# Side-chain preferences of a nanobody designed against YhbY

The target is the ribosome assembly RNA-binding protein YhbY from Bacillota.

Target sequence: MTSKQRAKLRSLAMKTEPIYQIGKGGVSAAMLEGLSAALEKRELIKITVLRTCEQKASQIIEALARQLNAEPVTAVGNKIVLYRRSANENIEHIEF

Starting nanobody sequence: QVQLQESGGGLVQPGGSLRLSCAASGFDFSLLPMNWVRQAPGEGREWVSSITHNGDRKYYADSVKGRFTIARDNVKNTLYLLMDSLKSDDTAVYYCARQVGFVGIDPEENFSWGQGTQVTVSS

The predicted pose of the binder on its target:
């Protein structure tokens, strides 16, 4: 992923509402399944890491990106943003 | 409820081949990565191989690299392990595994596992 592509994704992320929260219970299999489904629908998702989570957003983004086969876009403050191109031809894909 | 059922194990000679299968149900198989793990007698469980949700990336333990191939069929909800050039060190119960959690403080959220299938490589 180029610096220009990443900057575009960060710009889109500024307008993106968080869709999930990660707290004390961490990331479950059900949450991973839901996040993967959200990536297939939206390609770009934002996640809030609550203060009750013992790990930092920067650590969680790397684990999520690996498990979800997604690009880690940004982990700033308590927000994580992930990108994954969807195989679903019925959505408007993010173009670069 | 999540179910994972392994099959295809057996007794083979060194240098032989086997194909393991794992039938999966109770979750959306196509959305998650899948894993093979094995356990030799008297030993802990050893990670063998992983595959991404869509199969575009595959990972192998050094001990099996070049000899084993992981694959998945998201239409049939089936995970595979093709094992070639088998050695006596490959003797183990092989488990199909789905990771059930990774972040946080709940260690009981381990892999979800099948019953296993025995692979025995006798010299």
């Amino acid at each position: 992923m180029t610096s220009k592509q990443r900057a575009k994704l960060r710009s889109l992320a500024m307008k993106t509402e968080p869709i999930y929260q990660i707290g004390k219970g961490g990331v479950s299999a059900a949450m991973l399944e839901g996040l993967s489904a959200a990536l297939e629908k939206r390609e770009l998702i934002k996640i809030t890491v609550l203060r009750t989570c013992e790990q930092k957003a920067s650590q969680i983004i790397e684990a999520l990106a690996r498990q979800l086969n997604a690009e880690p876009v940004t982990a700033v403050g308590n927000k994580i943003v992930l990108y994954r191109r969807s195989a679903n031809e019925n959505i408007e894909h993010i173009e670069f | 409820q999540v179910q994972l059922q392994e099959s295809g194990g057996g007794l083979v000679q060194p240098g032989g081949s086997l194909r393991l299968s794992c039938a999966a149900s109770g979750f959306d198989f196509s959305l998650l990565p899948m894993n093979w793990v094995r356990q030799a007698p008297g030993e802990g469980r050893e990670w063998v191989s992983s595959i991404t949700h869509n199969g575009d990336r595959k990972y192998y333990a050094d001990s099996v690299k070049g000899r084993f191939t992981i694959a998945r069929d998201n239409v049939k909800n089936t995970l595979y392990l093709l094992m070639d050039s088998l050695k006596s060190d490959d003797t183990a119960v092989y488990y199909c595994a789905r990771q059930v959690g990774f972040v946080g403080i709940d260690p009981e959220e381990n892999f979800s596992w099948g019953q296993g299938t025995q692979v025995t490589v006798s010299s």

All structures and effects on binding described here come from computational prediction, and none has been measured in the laboratory.

## The CDR1 and CDR3 contacts

The first round makes L31T in CDR1 (numbering is sequential along each chain), and the variant is predicted to bind far worse than the starting design, which remains the baseline. Binder Leu31 rests against Glu33, Ser36 and Ala37 on a target helix. With threonine, no reliable complex emerges, possibly because a short, polar side chain cannot cover this surface.

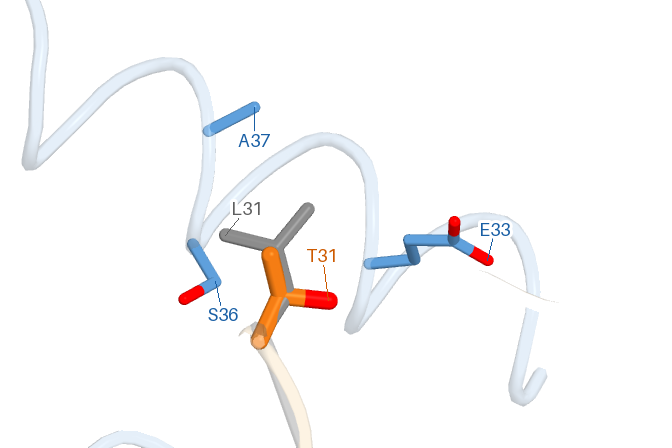
L31T is overlaid on the baseline pose, with the old side chain in gray, the new one in orange, and target Glu33, Ser36 and Ala37 in blue. Dashes in these pictures mark polar contacts in a single prediction; only those that persist from model to model count as bonds in the text.

In round 2, the CDR3 mutation V100I leaves predicted binding about the same and is not retained. Both residues lie against target Ala29 and share a main-chain hydrogen bond with it, so the added carbon appears to contribute little.

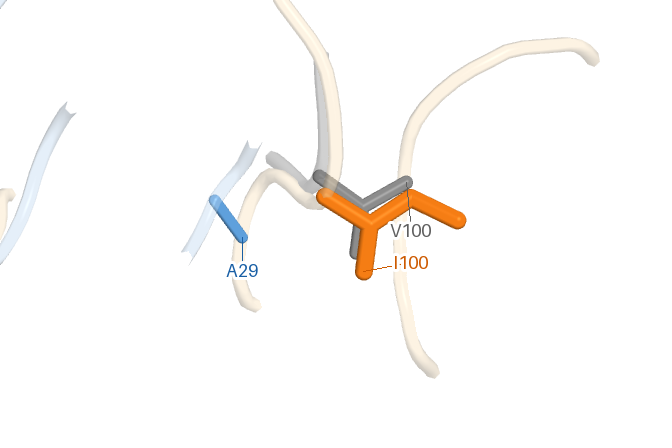
V100I is shown beside target Ala29.

V103F, in round 3, is favored by the calculation and enters the baseline. Binder Val103 touches target Val27 and forms a backbone hydrogen bond with it. Phenylalanine gives up that bond but still meets Val27, while reaching target Gln55, Ile60 and Ala63. Covering this largely nonpolar patch with a ring probably outweighs the lost bond.

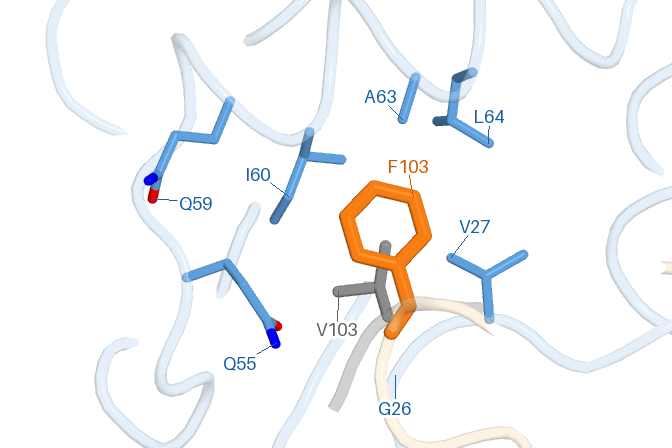
V103F is shown among target residues including Val27, Gln55, Ile60 and Ala63.

## CDR2 and target Asn69

Round 4 introduces D56F, which is predicted to bind much worse. Binder Asp56 hydrogen-bonds to Asn69 in a target loop, whereas the variant cannot be placed with confidence. A phenyl ring offers no equivalent acceptor, and its bulk may also suit this polar site poorly.

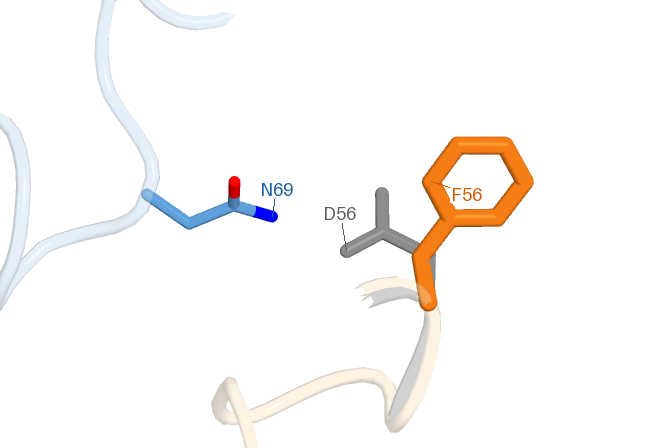
D56F is overlaid on the baseline pose near target Asn69.

Round 5 combines T52S in CDR2 with R98I in CDR3, and the calculation strongly disfavors the pair. In the baseline, binder Thr52 sits against target Asn69, while binder Arg98 only grazes target Ala29. The variant has no dependable pose, and the loss of a methyl group cannot be separated from the loss of a charge.

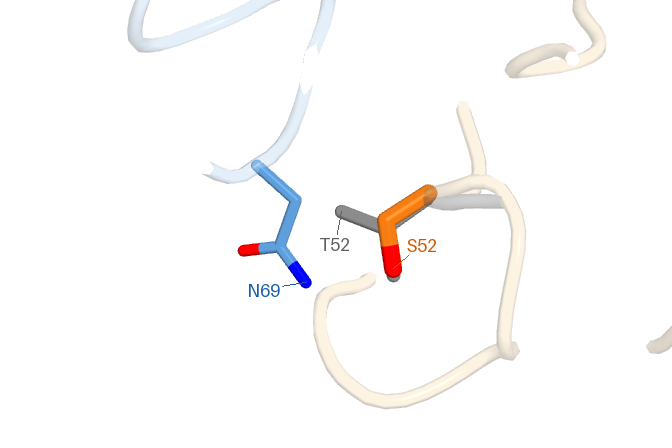
T52S is superimposed on the baseline pose beside target Asn69.

## Around target Val27, Leu32 and Glu33

With D28T in CDR1, the round 6 variant is predicted to bind better and becomes the baseline. Binder Asp28 makes a backbone hydrogen bond to target Glu33. Threonine preserves it, adds further hydrogen bonding and settles against the glutamate. The likely advantage is that a neutral hydroxyl can donate to a carboxylate that aspartate would repel.

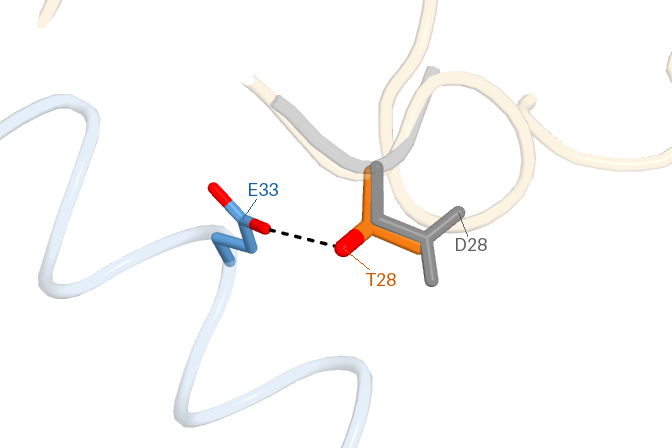
D28T is shown next to target Glu33.

Round 7 tests G101L in CDR3, with no appreciable change in predicted binding, so glycine stays. Binder Gly101 only skims target Val27, Ser28 and Ala29. Leucine forms a backbone hydrogen bond with Val27 and presses against target Val27, Ala63 and Leu64, but binder Phe102 loses its packing on those same residues. The neighbors seem to trade one hydrophobic surface between them.

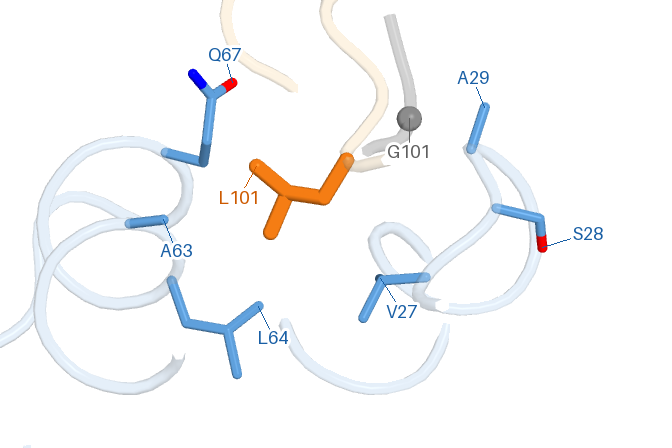
G101L is shown with target residues including Val27, Ala63 and Leu64.

The CDR1 mutation L32F is heavily disfavored by the calculation in round 8. Binder Leu32 nestles against the target's own Leu32 and Glu33, and no credible pose is found with phenylalanine. Since both side chains are hydrophobic, the size or rigid shape of the ring is the more plausible problem.

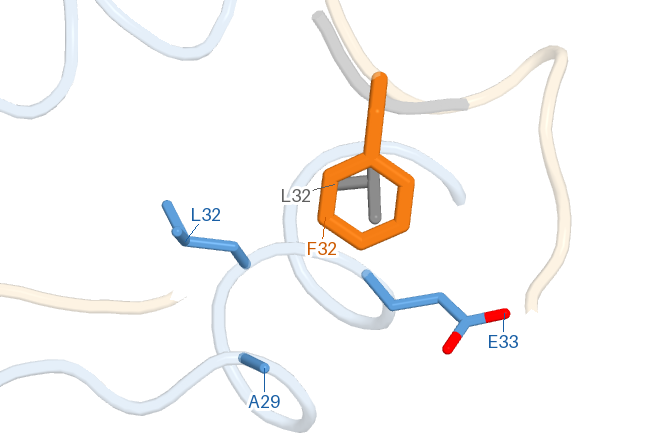
Binder L32F is overlaid on the baseline pose by target Ala29, Leu32 and Glu33.

## Target Arg84 and the edge of CDR3

In round 9, H53I in CDR2 is predicted to bind far worse. Binder His53 lies against target Asn69 and Arg84, while the isoleucine variant yields no trustworthy arrangement. A flat, polar imidazole may suit these polar neighbors better than a branched hydrocarbon does.

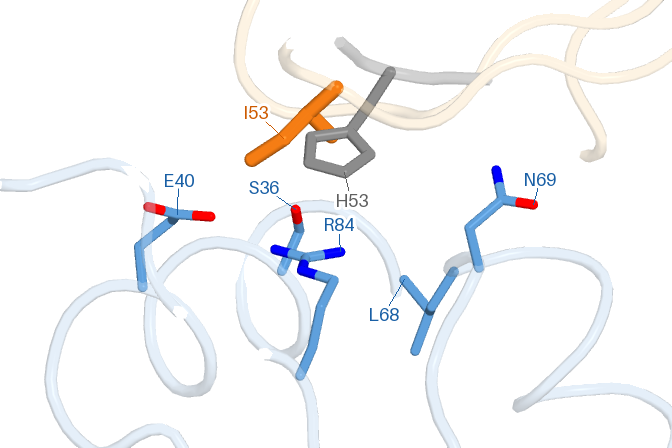
H53I is laid onto the baseline pose near target residues including Asn69 and Arg84.

Round 10 makes E109S in CDR3, which the calculation neither favors nor disfavors, and the baseline stands. Binder Glu109 has only glancing contact with target Ser28 and Ala29, and serine has no persistent partner on the target. The position appears peripheral.

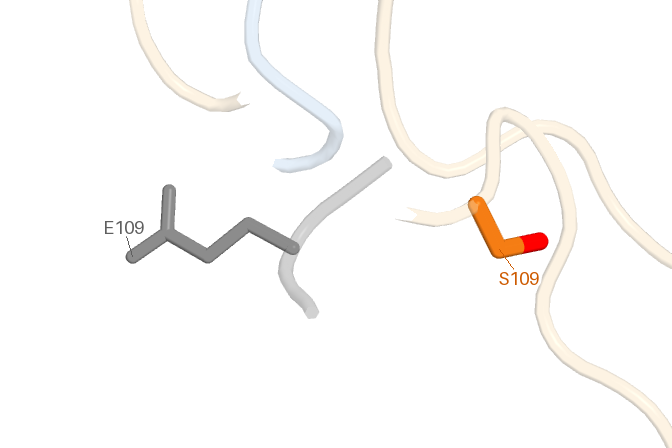
E109S is shown with the old binder laid onto the new pose and no target residue near enough to draw.

## The target's Ser36 helix and neighboring surfaces

L31M, in round 11, is predicted to bind worse. Methionine keeps the backbone hydrogen bond and packing at target Ser36, but exchanges leucine's contacts with target Glu33 and Ala37 for one with Glu40. Hydrophobicity alone thus seems insufficient, and leucine's compact branch may fit the helix better.

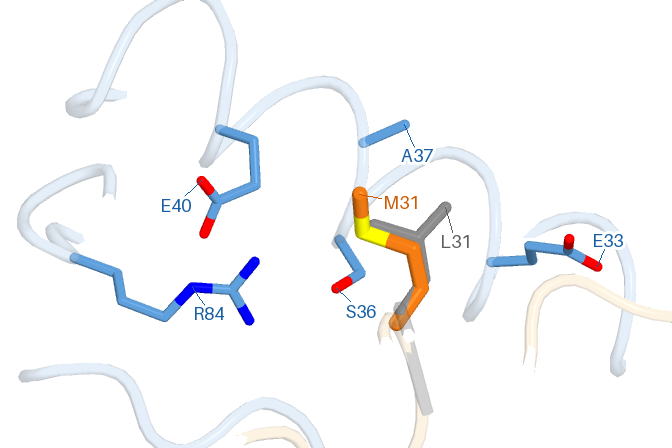
L31M is shown with target Glu33, Ser36, Ala37, Glu40 and Arg84.

Round 12 tries L31D, and the calculation disfavors it by a wide margin. Leucine's contacts along the helix give way to a complex too uncertain to interpret. Aspartate removes nonpolar surface and would bring a negative charge near target Glu33 and Glu40, either of which could be costly.

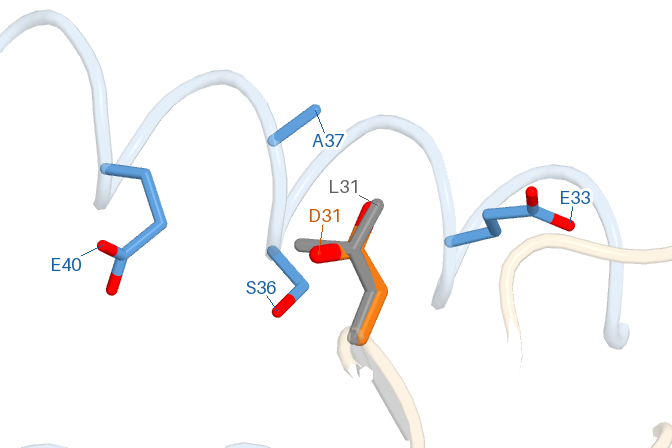
L31D is overlaid on the baseline pose beside target Glu33, Ser36, Ala37 and Glu40.

Pairing L31T with P33L in round 13 gives a variant predicted to bind much worse. Binder Thr31 holds on to target Ser36 but not Glu33 or Ala37. Where binder Pro33 rests on target Gln67, leucine merely brushes Arg66 and Gln67, and binder Thr28 also loses its backbone bond to target Glu33. Given round 1, L31T could account for the decline, leaving the effect of P33L uncertain.

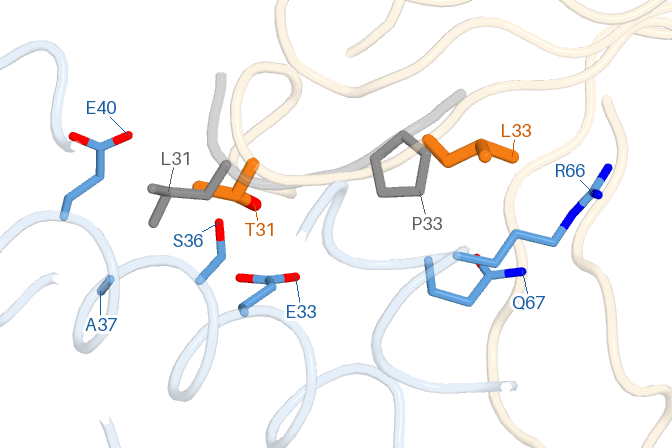
L31T and P33L are shown with target residues including Glu33, Ser36, Arg66 and Gln67.

Round 14 returns to CDR2 with H53L, which is sharply disfavored by the calculation. Histidine's contacts with target Asn69 and Arg84 have no reliably modelled replacement. As with isoleucine, an aliphatic side chain seems a poor substitute in this baseline.

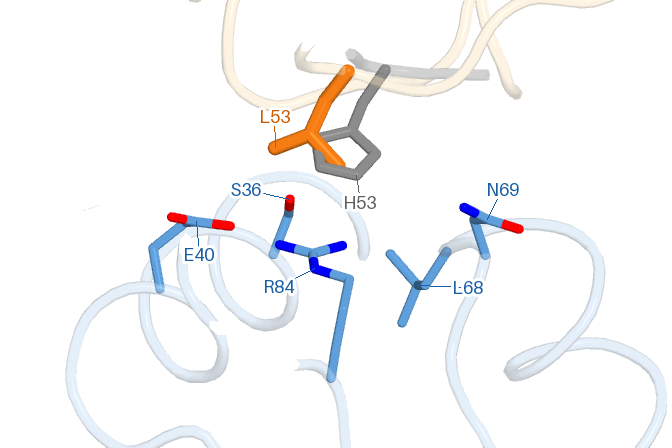
H53L is shown near target residues including Asn69 and Arg84.

Round 15 joins H53L to F102L in CDR3; the pair is predicted to bind about as well as the baseline and is not adopted. Binder Leu53 touches target Arg84 but not Asn69. Binder Leu102 keeps phenylalanine's packing against target Val27, Ala63, Leu64 and Gln67, while losing target Leu32 and the backbone bond to Val27. Elsewhere, binder Val100 gains packing on target Ala29, and binder Leu31 loses it on target Glu33. Comparison with round 14 suggests that F102L offsets H53L, although the contacts do not explain how.

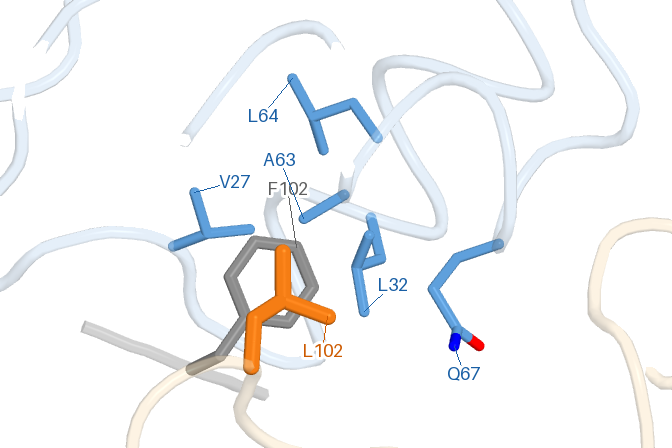
F102L is shown among target Val27, Leu32, Ala63, Leu64 and Gln67.

In round 16, L31M together with G104Q in CDR3 is predicted to bind far worse. Binder Met31 contacts target Ser36, Ala37 and Glu40 but not Glu33, and binder His53 parts from target Asn69. Binder Gln104, like the glycine, scarcely meets target Gly25 and Gly26. The penalty exceeds that of L31M alone, perhaps because the loop benefits from glycine's flexibility.

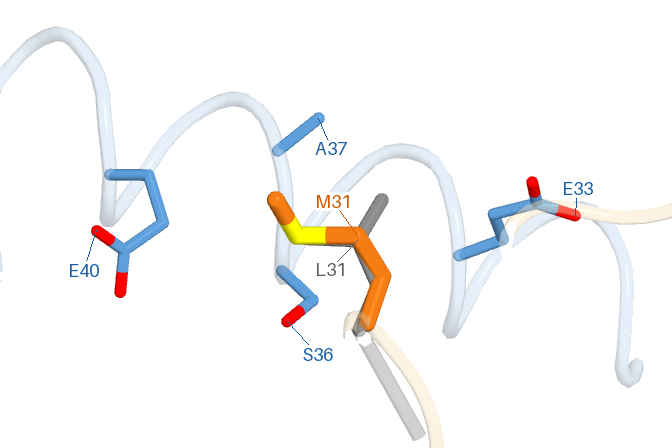
L31M is shown beside target Glu33, Ser36, Ala37 and Glu40.

Round 17 applies L31T alone to the current baseline, and the calculation again strongly disfavors it. No convincing pose replaces leucine's fit against target Glu33, Ser36 and Ala37. The gains from V103F and D28T apparently do not make that fit dispensable.

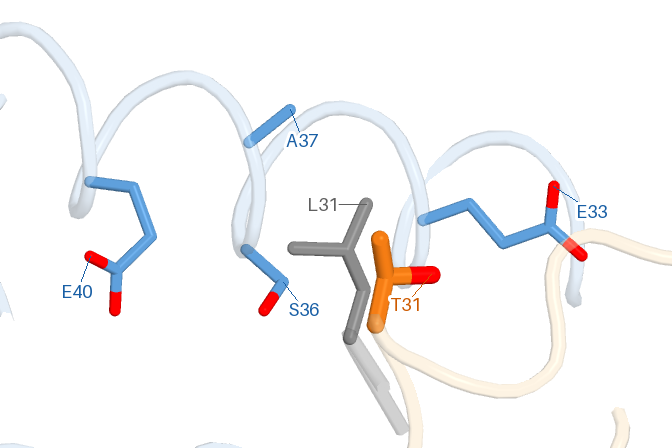
L31T is superimposed on the baseline pose with target Glu33, Ser36, Ala37 and Glu40.

## CDR3 and the target's Val27 loop

Round 18 introduces G101R and F102M, which together are predicted to bind better and are carried forward. Binder Arg101, like glycine, makes only marginal contact, here with target Gly25, Val27 and Ser28. Binder Met102 retains phenylalanine's backbone bond to target Val27 and its packing against target Val27, Leu32, Ala63, Leu64 and Gln67, while binder Leu31 loses target Glu33. Flexible methionine might fit the patch more comfortably, but the contacts show no clear cause, and neither mutation can be credited alone.

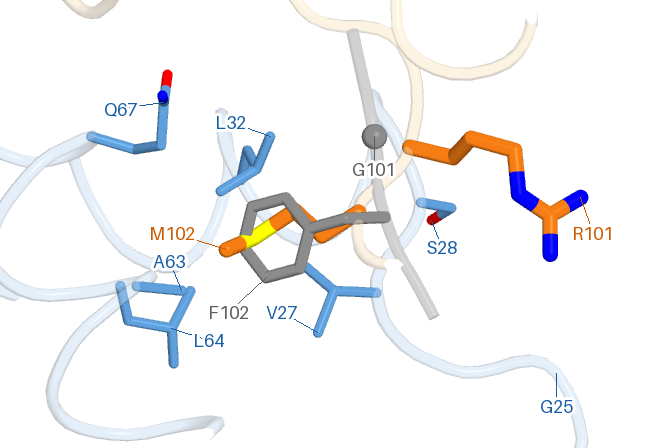
G101R and F102M are shown with target residues including Gly25, Val27, Leu32, Ala63 and Leu64.

The calculation disfavors the combination of D56L and R101Q in round 19, leaving the baseline unchanged. Binder Leu56 lacks aspartate's hydrogen bond to target Asn69 and finds no stable partner, and binder His53 also loses Asn69. Binder Gln101 only grazes target Val27. Loosening around Asn69 is a plausible cause, consistent with round 4, though R101Q may contribute.

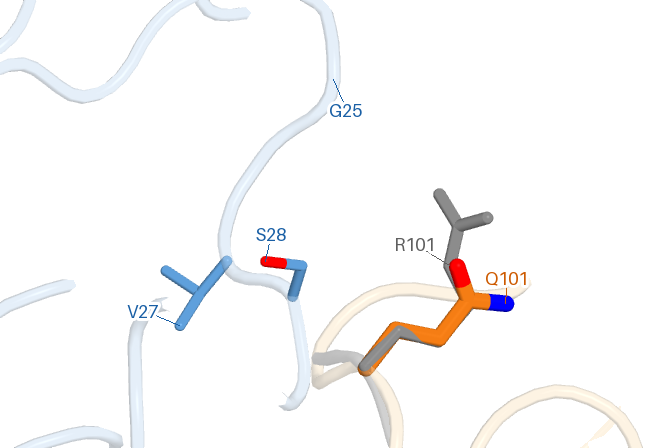
R101Q is shown near target Gly25, Val27 and Ser28.

## The interface as a whole

The best design of the series is the round 18 variant, which carries D28T, G101R, F102M and V103F. It is predicted to bind far better than the starting nanobody, and its interface is modelled with confidence.

Final sequence: QVQLQESGGGLVQPGGSLRLSCAASGFTFSLLPMNWVRQAPGEGREWVSSITHNGDRKYYADSVKGRFTIARDNVKNTLYLLMDSLKSDDTAVYYCARQVRMFGIDPEENFSWGQGTQVTVSS

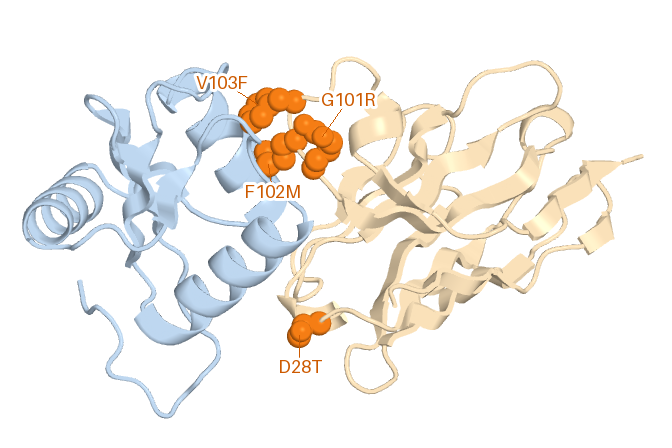
The final complex is shown with the target in pale blue, the binder in pale orange, and side chains that differ from the start as orange spheres.

Against YhbY, the predictions favor a CDR3 that combines backbone hydrogen bonding with hydrophobic coverage. Binder Val100 and Met102 bond to the main chain of target Ala29 and Val27, respectively, and binder Gln99 hydrogen-bonds to target Gln67. Position 100 accepts valine or isoleucine. A sizeable nonpolar residue suits position 102, with methionine preferred in combination with Arg101, and phenylalanine at 103 extends coverage to target Gln55, Ile60 and Ala63. Bulk that merely takes over a neighbor's contacts brings no predicted gain.

In CDR1, the calculations favor threonine over aspartate at position 28, opposite target Glu33, and leucine at binder positions 31 and 32. In CDR2, they support keeping the polar group of Thr52, His53 and Asp56 around target Asn69, although Thr52 is changed only as part of a pair. The substitutions to avoid are short polar residues or methionine at 31, phenylalanine at 32, hydrophobic residues at 56 and probably glutamine at 104. Aliphatic residues at 53 are also disfavored on their own, with leucine tolerated alongside F102L.